# Swapping nanobody side chains against protease inhibitor Inh

The target was the protease inhibitor Inh from Hasllibacter halocynthiae.

Target sequence: MTRAPALLLVLLAALPAAAQQSLTPDEFLDRLAPGSAIFAYPGDGDFIGAEEFLSRERSIYAHHDGTCAVGFLSVEGPQLCFDYPDLAPGQTRHCWWPFEDGGALFVRSVDDPSHVQEVTPSDVPVACEGRPTA

Starting nanobody, numbered sequentially rather than by an antibody scheme: QVQLQESGGGLVQAGGSLRLSCAASGTIRGIVAEGWYRQAPGKEREFVATIILSDKTYYADSVKGRFTISRDNAKNTVYLQMNSLKPEDTAVYYCAVINLALPPRKYWGQGTQVTVSS

In silico complex, binder last:
């Protein structure tokens, strides 16, 4: 006796997969460069840092501790990578997967995928001492 | 140089309401986020509410539905409307901003005391 298998495939469709959309690095930069972005924790909006994108390849980064650094951007497949050669060892390179969710912009850390930052565009330049002008 | 002046604190009975204000002056053009934090004696400072340039707001779970953050850009002032106050809301409340025209960190006010009596 072969009964039709229980077709229980309906129940998991309630997952919120439709809320997040991957962005290519170029799509992400199209929204932000040139310009600034504020990076924050998604749950409480607590400030992590700010990036001024001088171009698609250069930035000024300011951390919540007041540290400022020149950033160099590269597109590496689906990843947007930032290199900050003036920061301490182990802090010089960070790669991210950009995405959007409900109209908001986010980045997910490649090195720690549980780490997500919310990105808010701004037209306010980042003020740092020793800021490059070129 | 940004200066933040909190006001509106005081003593109130449980179930009552207060409105805190934070007036910003000095280098204000760079402000991109504004928030309220609180610290009870012997406890760590905790997040209460934030409003960012897009007017998106964030609230701690303990205050959702009771507190409302808002901003009046003409007055460079952010408000915290606190309703249905409880004794556990007793704390010093601090205003803070993120200002990109200065080193981009939190810049703090002096704090205002809120005491909720039972």
């Amino acid at each position: 006796m072969t009964r039709a298998p229980a077709l229980l495939l309906v129940l998991l469709a309630a997952l919120p997969a439709a809320a997040q959309q991957s962005l290519t690095p170029d799509e992400f930069l199209d929204r932000l460069a040139p310009g600034s972005a504020i990076f924050a924790y998604p749950g409480d909006g607590d400030f992590i840092g700010a990036e001024e994108f001088l171009s698609r390849e250069r930035s000024i980064y300011a951390h919540h501790d007041g540290t400022c650094a020149v950033g160099f951007l590269s597109v590496e497949g689906p990843q947007l990578c930032f290199d900050y050669p003036d920061l301490a060892p182990g802090q010089t390179r960070h790669c991210w997967w950009p995405f959007e969710d409900g109209g908001a912009l986010f980045v997910r850390s490649v090195d720690d995928p549980s780490h997500v930052q919310e990105v808010t565009p701004s037209d306010v330049p980042v003020a740092c001492e020793g800021r490059p002008t070129a | 140089q940004v200066q933040l002046q909190e006001s509106g604190g005081g003593l109130v009975q449980a179930g009552g309401s207060l409105r805190l204000s934070c007036a910003a002056s000095g280098t204000i053009r760079g402000i991109v986020a504004e928030g309220w934090y609180r610290q009870a004696p012997g406890k760590e400072r905790e997040f209460v509410a934030t409003i960012i340039l897009s007017d998106k707001t964030y609230y701690a779970d303990s205050v959702k539905g009771r507190f409302t953050i808002s901003r009046d850009n003409a007055k460079n002032t952010v408000y915290l409307q606190m309703n249905s106050l409880k004794p556990e809301d007793t704390a010093v409340y601090y205003c803070a901003v993120i200002n990109l025209a200065l080193p981009p960190r939190k810049y703090w006010g002096q704090g205002t005391q809120v005491t909720v009596s039972s």

All structures and binding outcomes here were predicted from modeled complexes, not measured.

## 1. Ile98Val and Arg105Lys

In the nanobody's CDR3, Ile98 rested against the target's Phe47, and Arg105 grazed its His64. The mutant was predicted to outperform the starting design and became the template, the design on which further swaps were made. Val98 kept the Phe47 contact, while Lys105 brushed both target residues. Such similar contacts did not explain the gain or single out either swap.

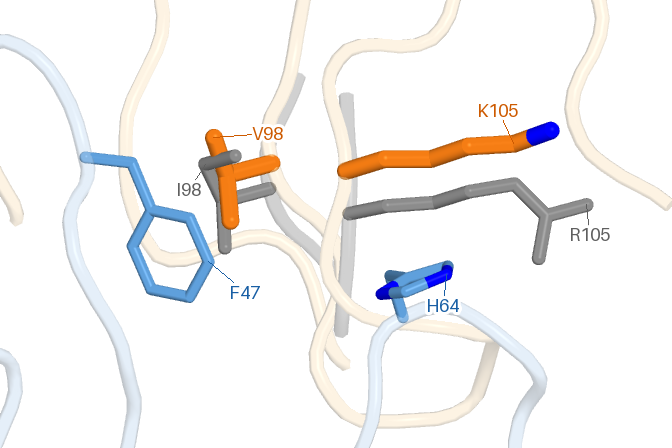
Ile98Val and Arg105Lys near target Phe47 and His64, with old side chains gray, new ones orange and target residues blue. Only one of the repeated predictions is pictured each time, with dashes for its possible hydrogen bonds; the text follows the consensus of the predictions, so the two can differ.

## 2. Leu100Tyr

Leu100 in CDR3 nestled among the target's Ile38, Ala50 and Val124. Assessed computationally, the mutant fell far below the template, with no reliable binding arrangement. This hydrophobic patch probably could not accommodate tyrosine's rigid ring and polar hydroxyl.

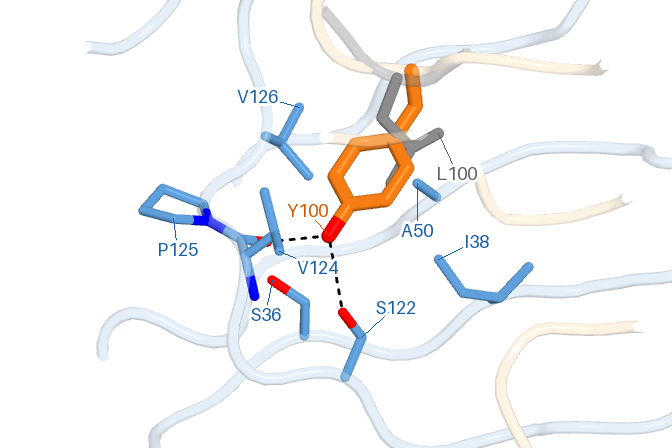
Leu100Tyr beside target Ile38, Ala50 and Val124.

## 3. Lys106Thr

CDR3's Lys106 formed a salt bridge with the target's Asp46. Relative to the template, the swap seemed to strongly disfavor the modeled complex, leaving its geometry uncertain. Threonine is short and neutral, so the lost charge pair was the likely cause.

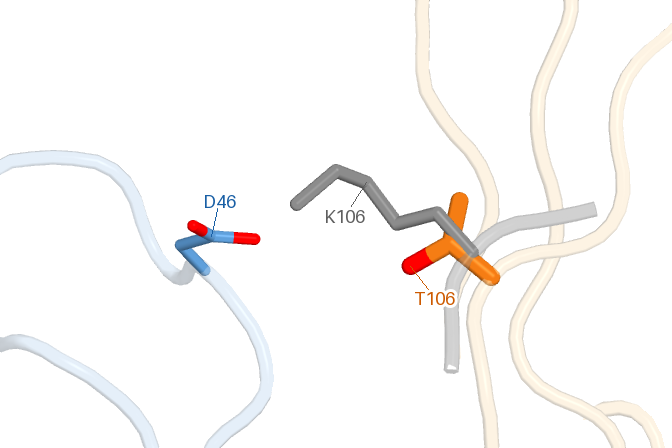
Lys106Thr opposite target Asp46.

## 4. Lys56Leu and Tyr58Leu

In CDR2, Lys56 made a salt bridge to the target's Glu118, while Tyr58 hydrogen-bonded to it and lay along Pro42, Asp44 and Gly45. The mutant was expected to bind far more weakly than the template and could not be placed reliably. Leucine can supply neither polar interaction, though each swap's share of the loss was unknown.

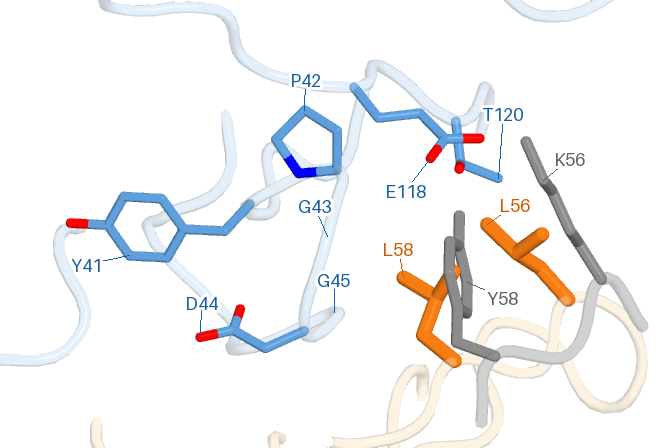
Lys56Leu and Tyr58Leu near target Pro42, Asp44, Gly45 and Glu118.

## 5. Thr50Val and Pro104Ile

The nanobody's Thr50 (CDR2) hydrogen-bonded to the backbone of target Asp44, and Pro104 (CDR3) touched target Ala62. The pair was predicted to reduce affinity sharply, and no dependable complex emerged. Valine lacks threonine's hydroxyl and isoleucine is bulkier than proline, so either could have been responsible.

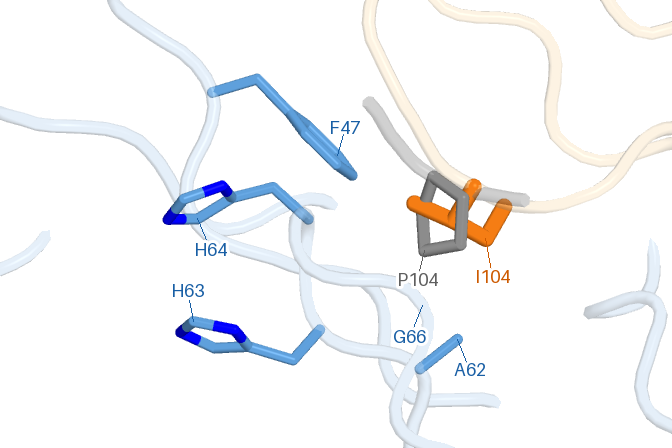
Pro104Ile near target Phe47, Ala62 and Gly66.

## 6. Arg29Trp and Lys106Asn

Arg29 in CDR1 skimmed the target's Val124, and Lys106 paired with its Asp46. Predicted binding fell far short of the template's, with no trustworthy placement. Like threonine, asparagine removed the positive charge at 106, which may have been enough whatever tryptophan did.

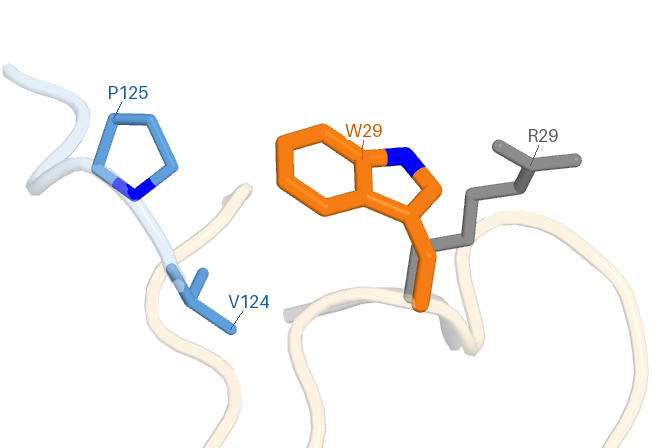
Arg29Trp beside target Val124 and Pro125.

## 7. Arg29Gln and Leu100Phe

Arg29 lay at the edge of target Val124, while Leu100 sat in the hydrophobic patch containing it. In the models, this mutant badly underperformed the template and had no well-defined position. The result echoed Leu100Tyr, suggesting that a ring fitted poorly even without a hydroxyl, although Arg29Gln may have contributed.

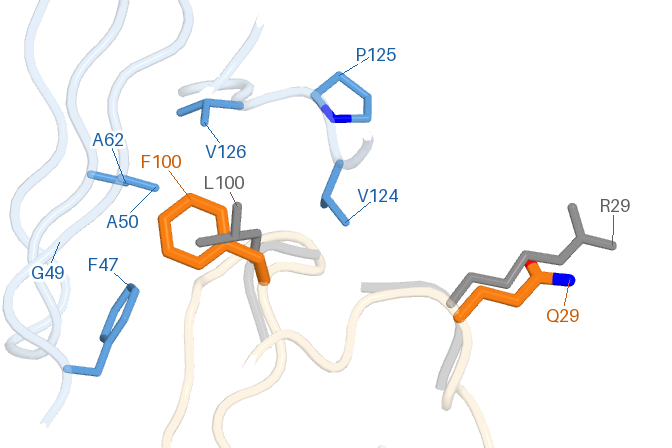
Arg29Gln and Leu100Phe near target Phe47, Ala50 and Val124.

## 8. Pro104Val

Pro104 in CDR3 leaned on the target's Ala62. The swap appeared to favor the predicted complex, and this mutant became the template. Val104 kept Ala62, reached target Phe47 and made a backbone-to-backbone hydrogen bond with target Gly66. The nanobody's Leu100 also traded Ile38 for Phe47. Replacing proline frees the backbone and restores its amide hydrogen, which may have let the loop settle closer. Isoleucine would do so too, but it was larger and had been tried only alongside Thr50Val.

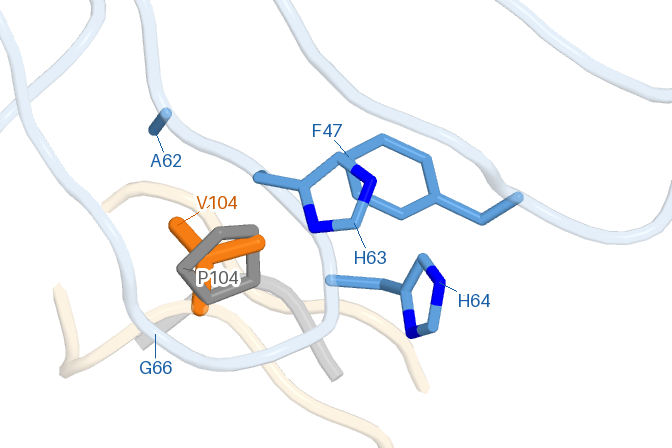
Pro104Val near target Phe47, Ala62 and Gly66.

## 9. Leu100Gly and Val104Ala

Leu100 touched the target's Phe47, Ala50 and Val124, and Val104 its Phe47 and Ala62. Their backbones hydrogen-bonded to target Ala127 and Gly66, respectively. Much weaker binding than the template's was expected, and the complex was left unresolved. Shrinking both side chains presumably stripped hydrophobic cover from around Phe47.

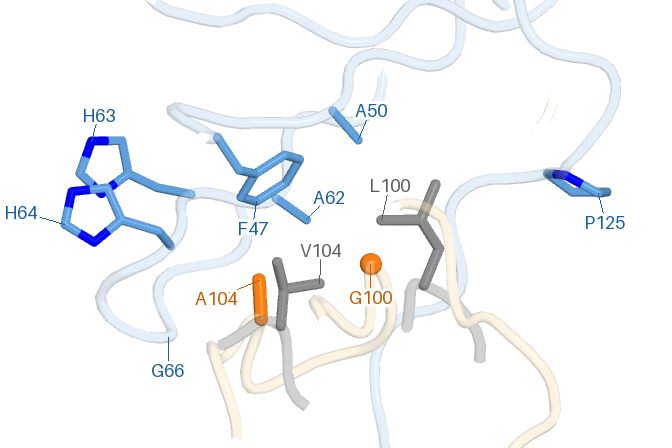
Leu100Gly and Val104Ala near target Phe47, Ala50 and Ala62.

## 10. Val32Leu

CDR1's Val32 sat against the target's Ile38 and Val124. The swap was classed as strongly affinity-reducing in the predictions, which offered no credible arrangement. Leucine is also hydrophobic, but it is longer and branches farther out, so the space was probably too tight.

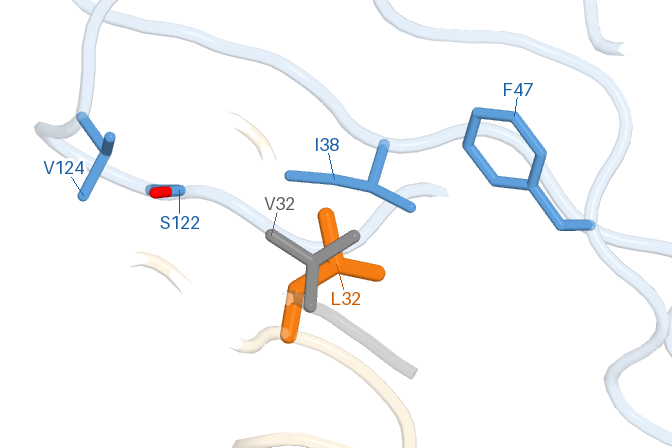
Val32Leu beside target Ile38 and Val124.

## 11. Tyr58Glu

Tyr58 in CDR2 covered the target's Asp44 and Gly45 and hydrogen-bonded to its Glu118. The mutant's modeled binding was far poorer than the template's, and its placement was uncertain. Besides losing the ring, it likely suffered repulsion from the acidic Asp44 and Glu118.

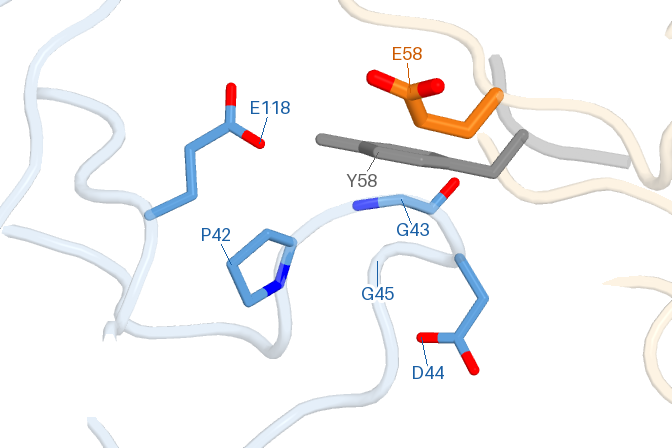
Tyr58Glu near target Asp44, Gly45 and Glu118.

## 12. Tyr58Ser

Tyr58 spanned from the target's Asp44 and Gly45 to its Glu118. This mutant was computed to perform far worse than the template. Ser58 only brushed target Gly43 and Asp44, and the Glu118 bond was gone. Together with the leucine and glutamate mutants, this suggested that the site needed both a broad ring and a hydroxyl held at a distance.

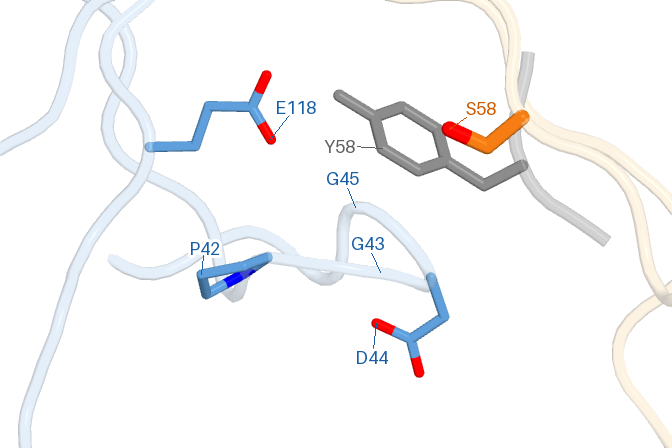
Tyr58Ser near target Gly43, Asp44 and Glu118.

## 13. Leu53Ile and Ser54Thr

In CDR2, Leu53 rested on the target's Val124, and Ser54 grazed its Thr120. The swaps seemed to leave predicted complex formation about the same, so the template was kept. Ile53 made only glancing contact with target Ile38 and Ser122, while Thr54 pressed against Thr120. A small loss and a small gain may have canceled.

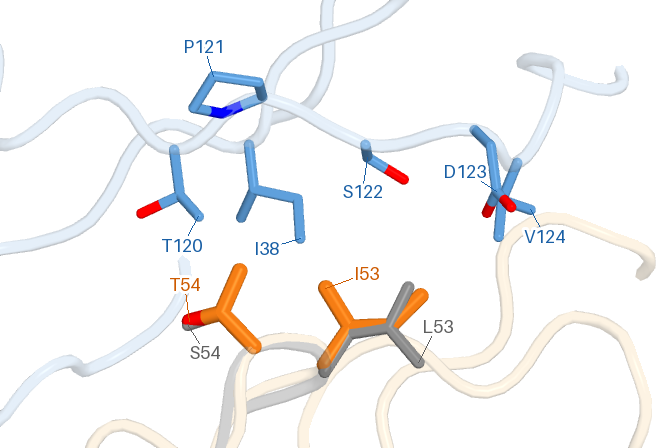
Leu53Ile and Ser54Thr near target Ile38, Thr120, Ser122 and Val124.

## 14. Leu100Asn

Leu100 lay among the target's Phe47, Ala50 and Val124, its backbone bonded to Ala127. The mutant was expected to bind much more weakly than the template and found no convincing position. Asparagine is close to leucine in size but polar. With the aromatic and glycine mutants, this pointed to a need for a medium-sized aliphatic side chain.

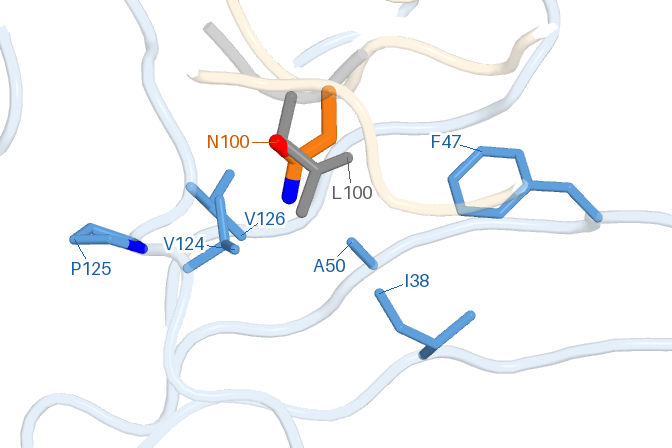
Leu100Asn beside target Phe47, Ala50 and Val124.

## 15. Ala33Ile

Ala33 in CDR1 had no consistent contact with the target. The swap was predicted to enhance affinity greatly, and the mutant became the template. Ile33 reached the target's Ile38 and Phe47, probably filling a hydrophobic gap that alanine had left open.

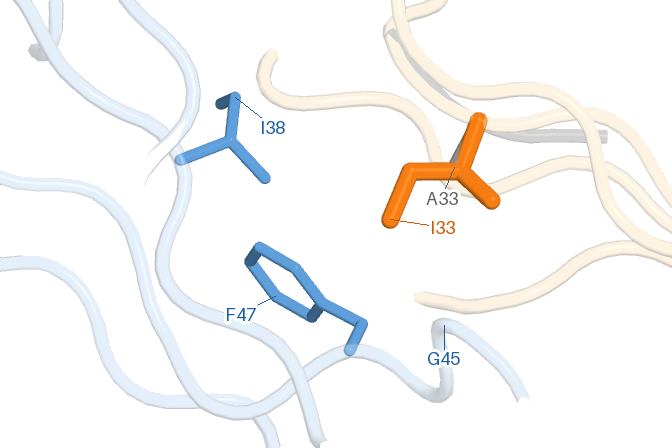
Ala33Ile beside target Ile38 and Phe47.

## 16. Ile52Pro

CDR2's Ile52 contacted the target's Ile38, Gly45 and Thr120. Predicted binding dropped far below the template's, with no reliable docking arrangement. Proline likely gave up that reach and may also have distorted the loop's backbone.

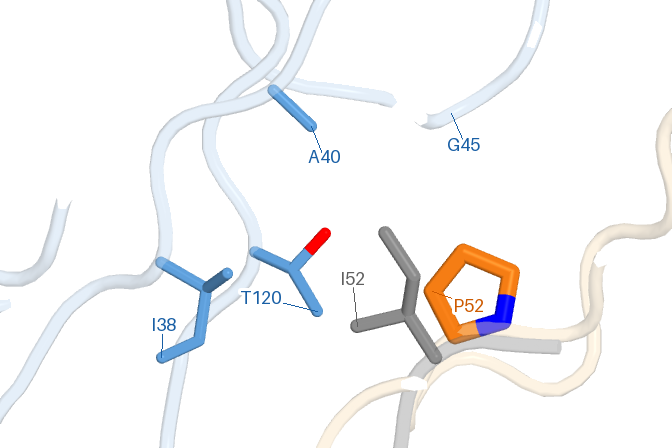
Ile52Pro near target Ile38, Gly45 and Thr120.

## 17. Gly30Ser and Leu53Gly

Gly30 in CDR1 skimmed the target's Val124, while Leu53 in CDR2 now lay against its Ile38, Thr120 and Ser122. In the models, the mutant outperformed the template and replaced it. Ser30 still only grazed Val124, Gly53 made no lasting contact, and the nanobody's Leu102 gained contact with target Glu129. The loops may have resettled, but the contacts did not clearly explain the gain, and neither swap was tested alone.

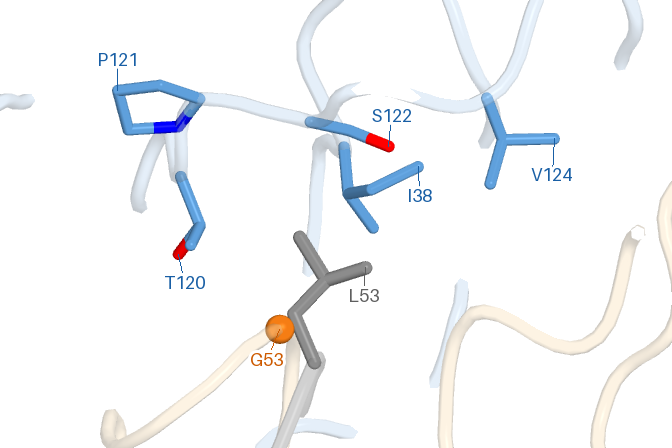
Leu53Gly near target Ile38, Thr120 and Ser122.

## What the predictions favored

The best design carried Gly30Ser, Ala33Ile, Leu53Gly, Ile98Val, Pro104Val and Arg105Lys. It was predicted to bind far better than the starting nanobody, with a confidently modeled interface.

Final sequence: QVQLQESGGGLVQAGGSLRLSCAASGTIRSIVIEGWYRQAPGKEREFVATIIGSDKTYYADSVKGRFTISRDNAKNTVYLQMNSLKPEDTAVYYCAVVNLALPVKKYWGQGTQVTVSS

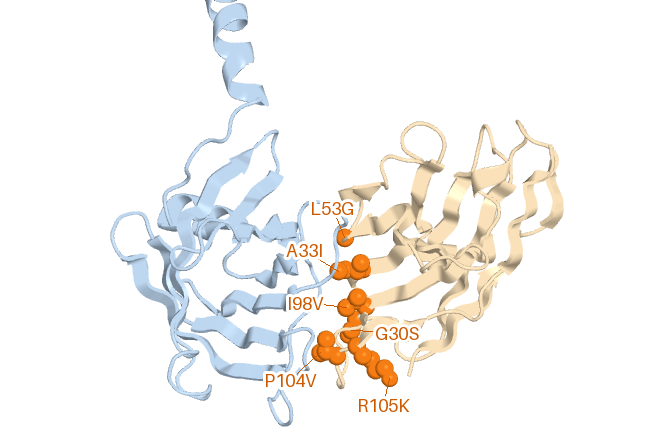
The final complex, with the target pale blue, the nanobody pale orange and side chains that differ from the start as orange spheres.

The predictions favored closely fitted aliphatic side chains over the target's Ile38, Phe47, Ala50 and Val124. The nanobody supplied these through Val32, Ile33, Ile52, Val98, Leu100 and Val104. Size mattered at each site: enlarging position 33 helped greatly, whereas enlarging 32 hurt badly, and 53 could do without a side chain, at least alongside Ser30.

The target's acidic residues called for complementary partners on the nanobody: Lys106 for Asp46, and Tyr58 with Lys56 for Glu118. Thr50 bonded to the target's Asp44 backbone, although neither it nor Lys56 was changed alone. The predictions argued against removing the charge at 106, replacing Tyr58, putting proline at 52, or placing an aromatic or polar side chain at 100.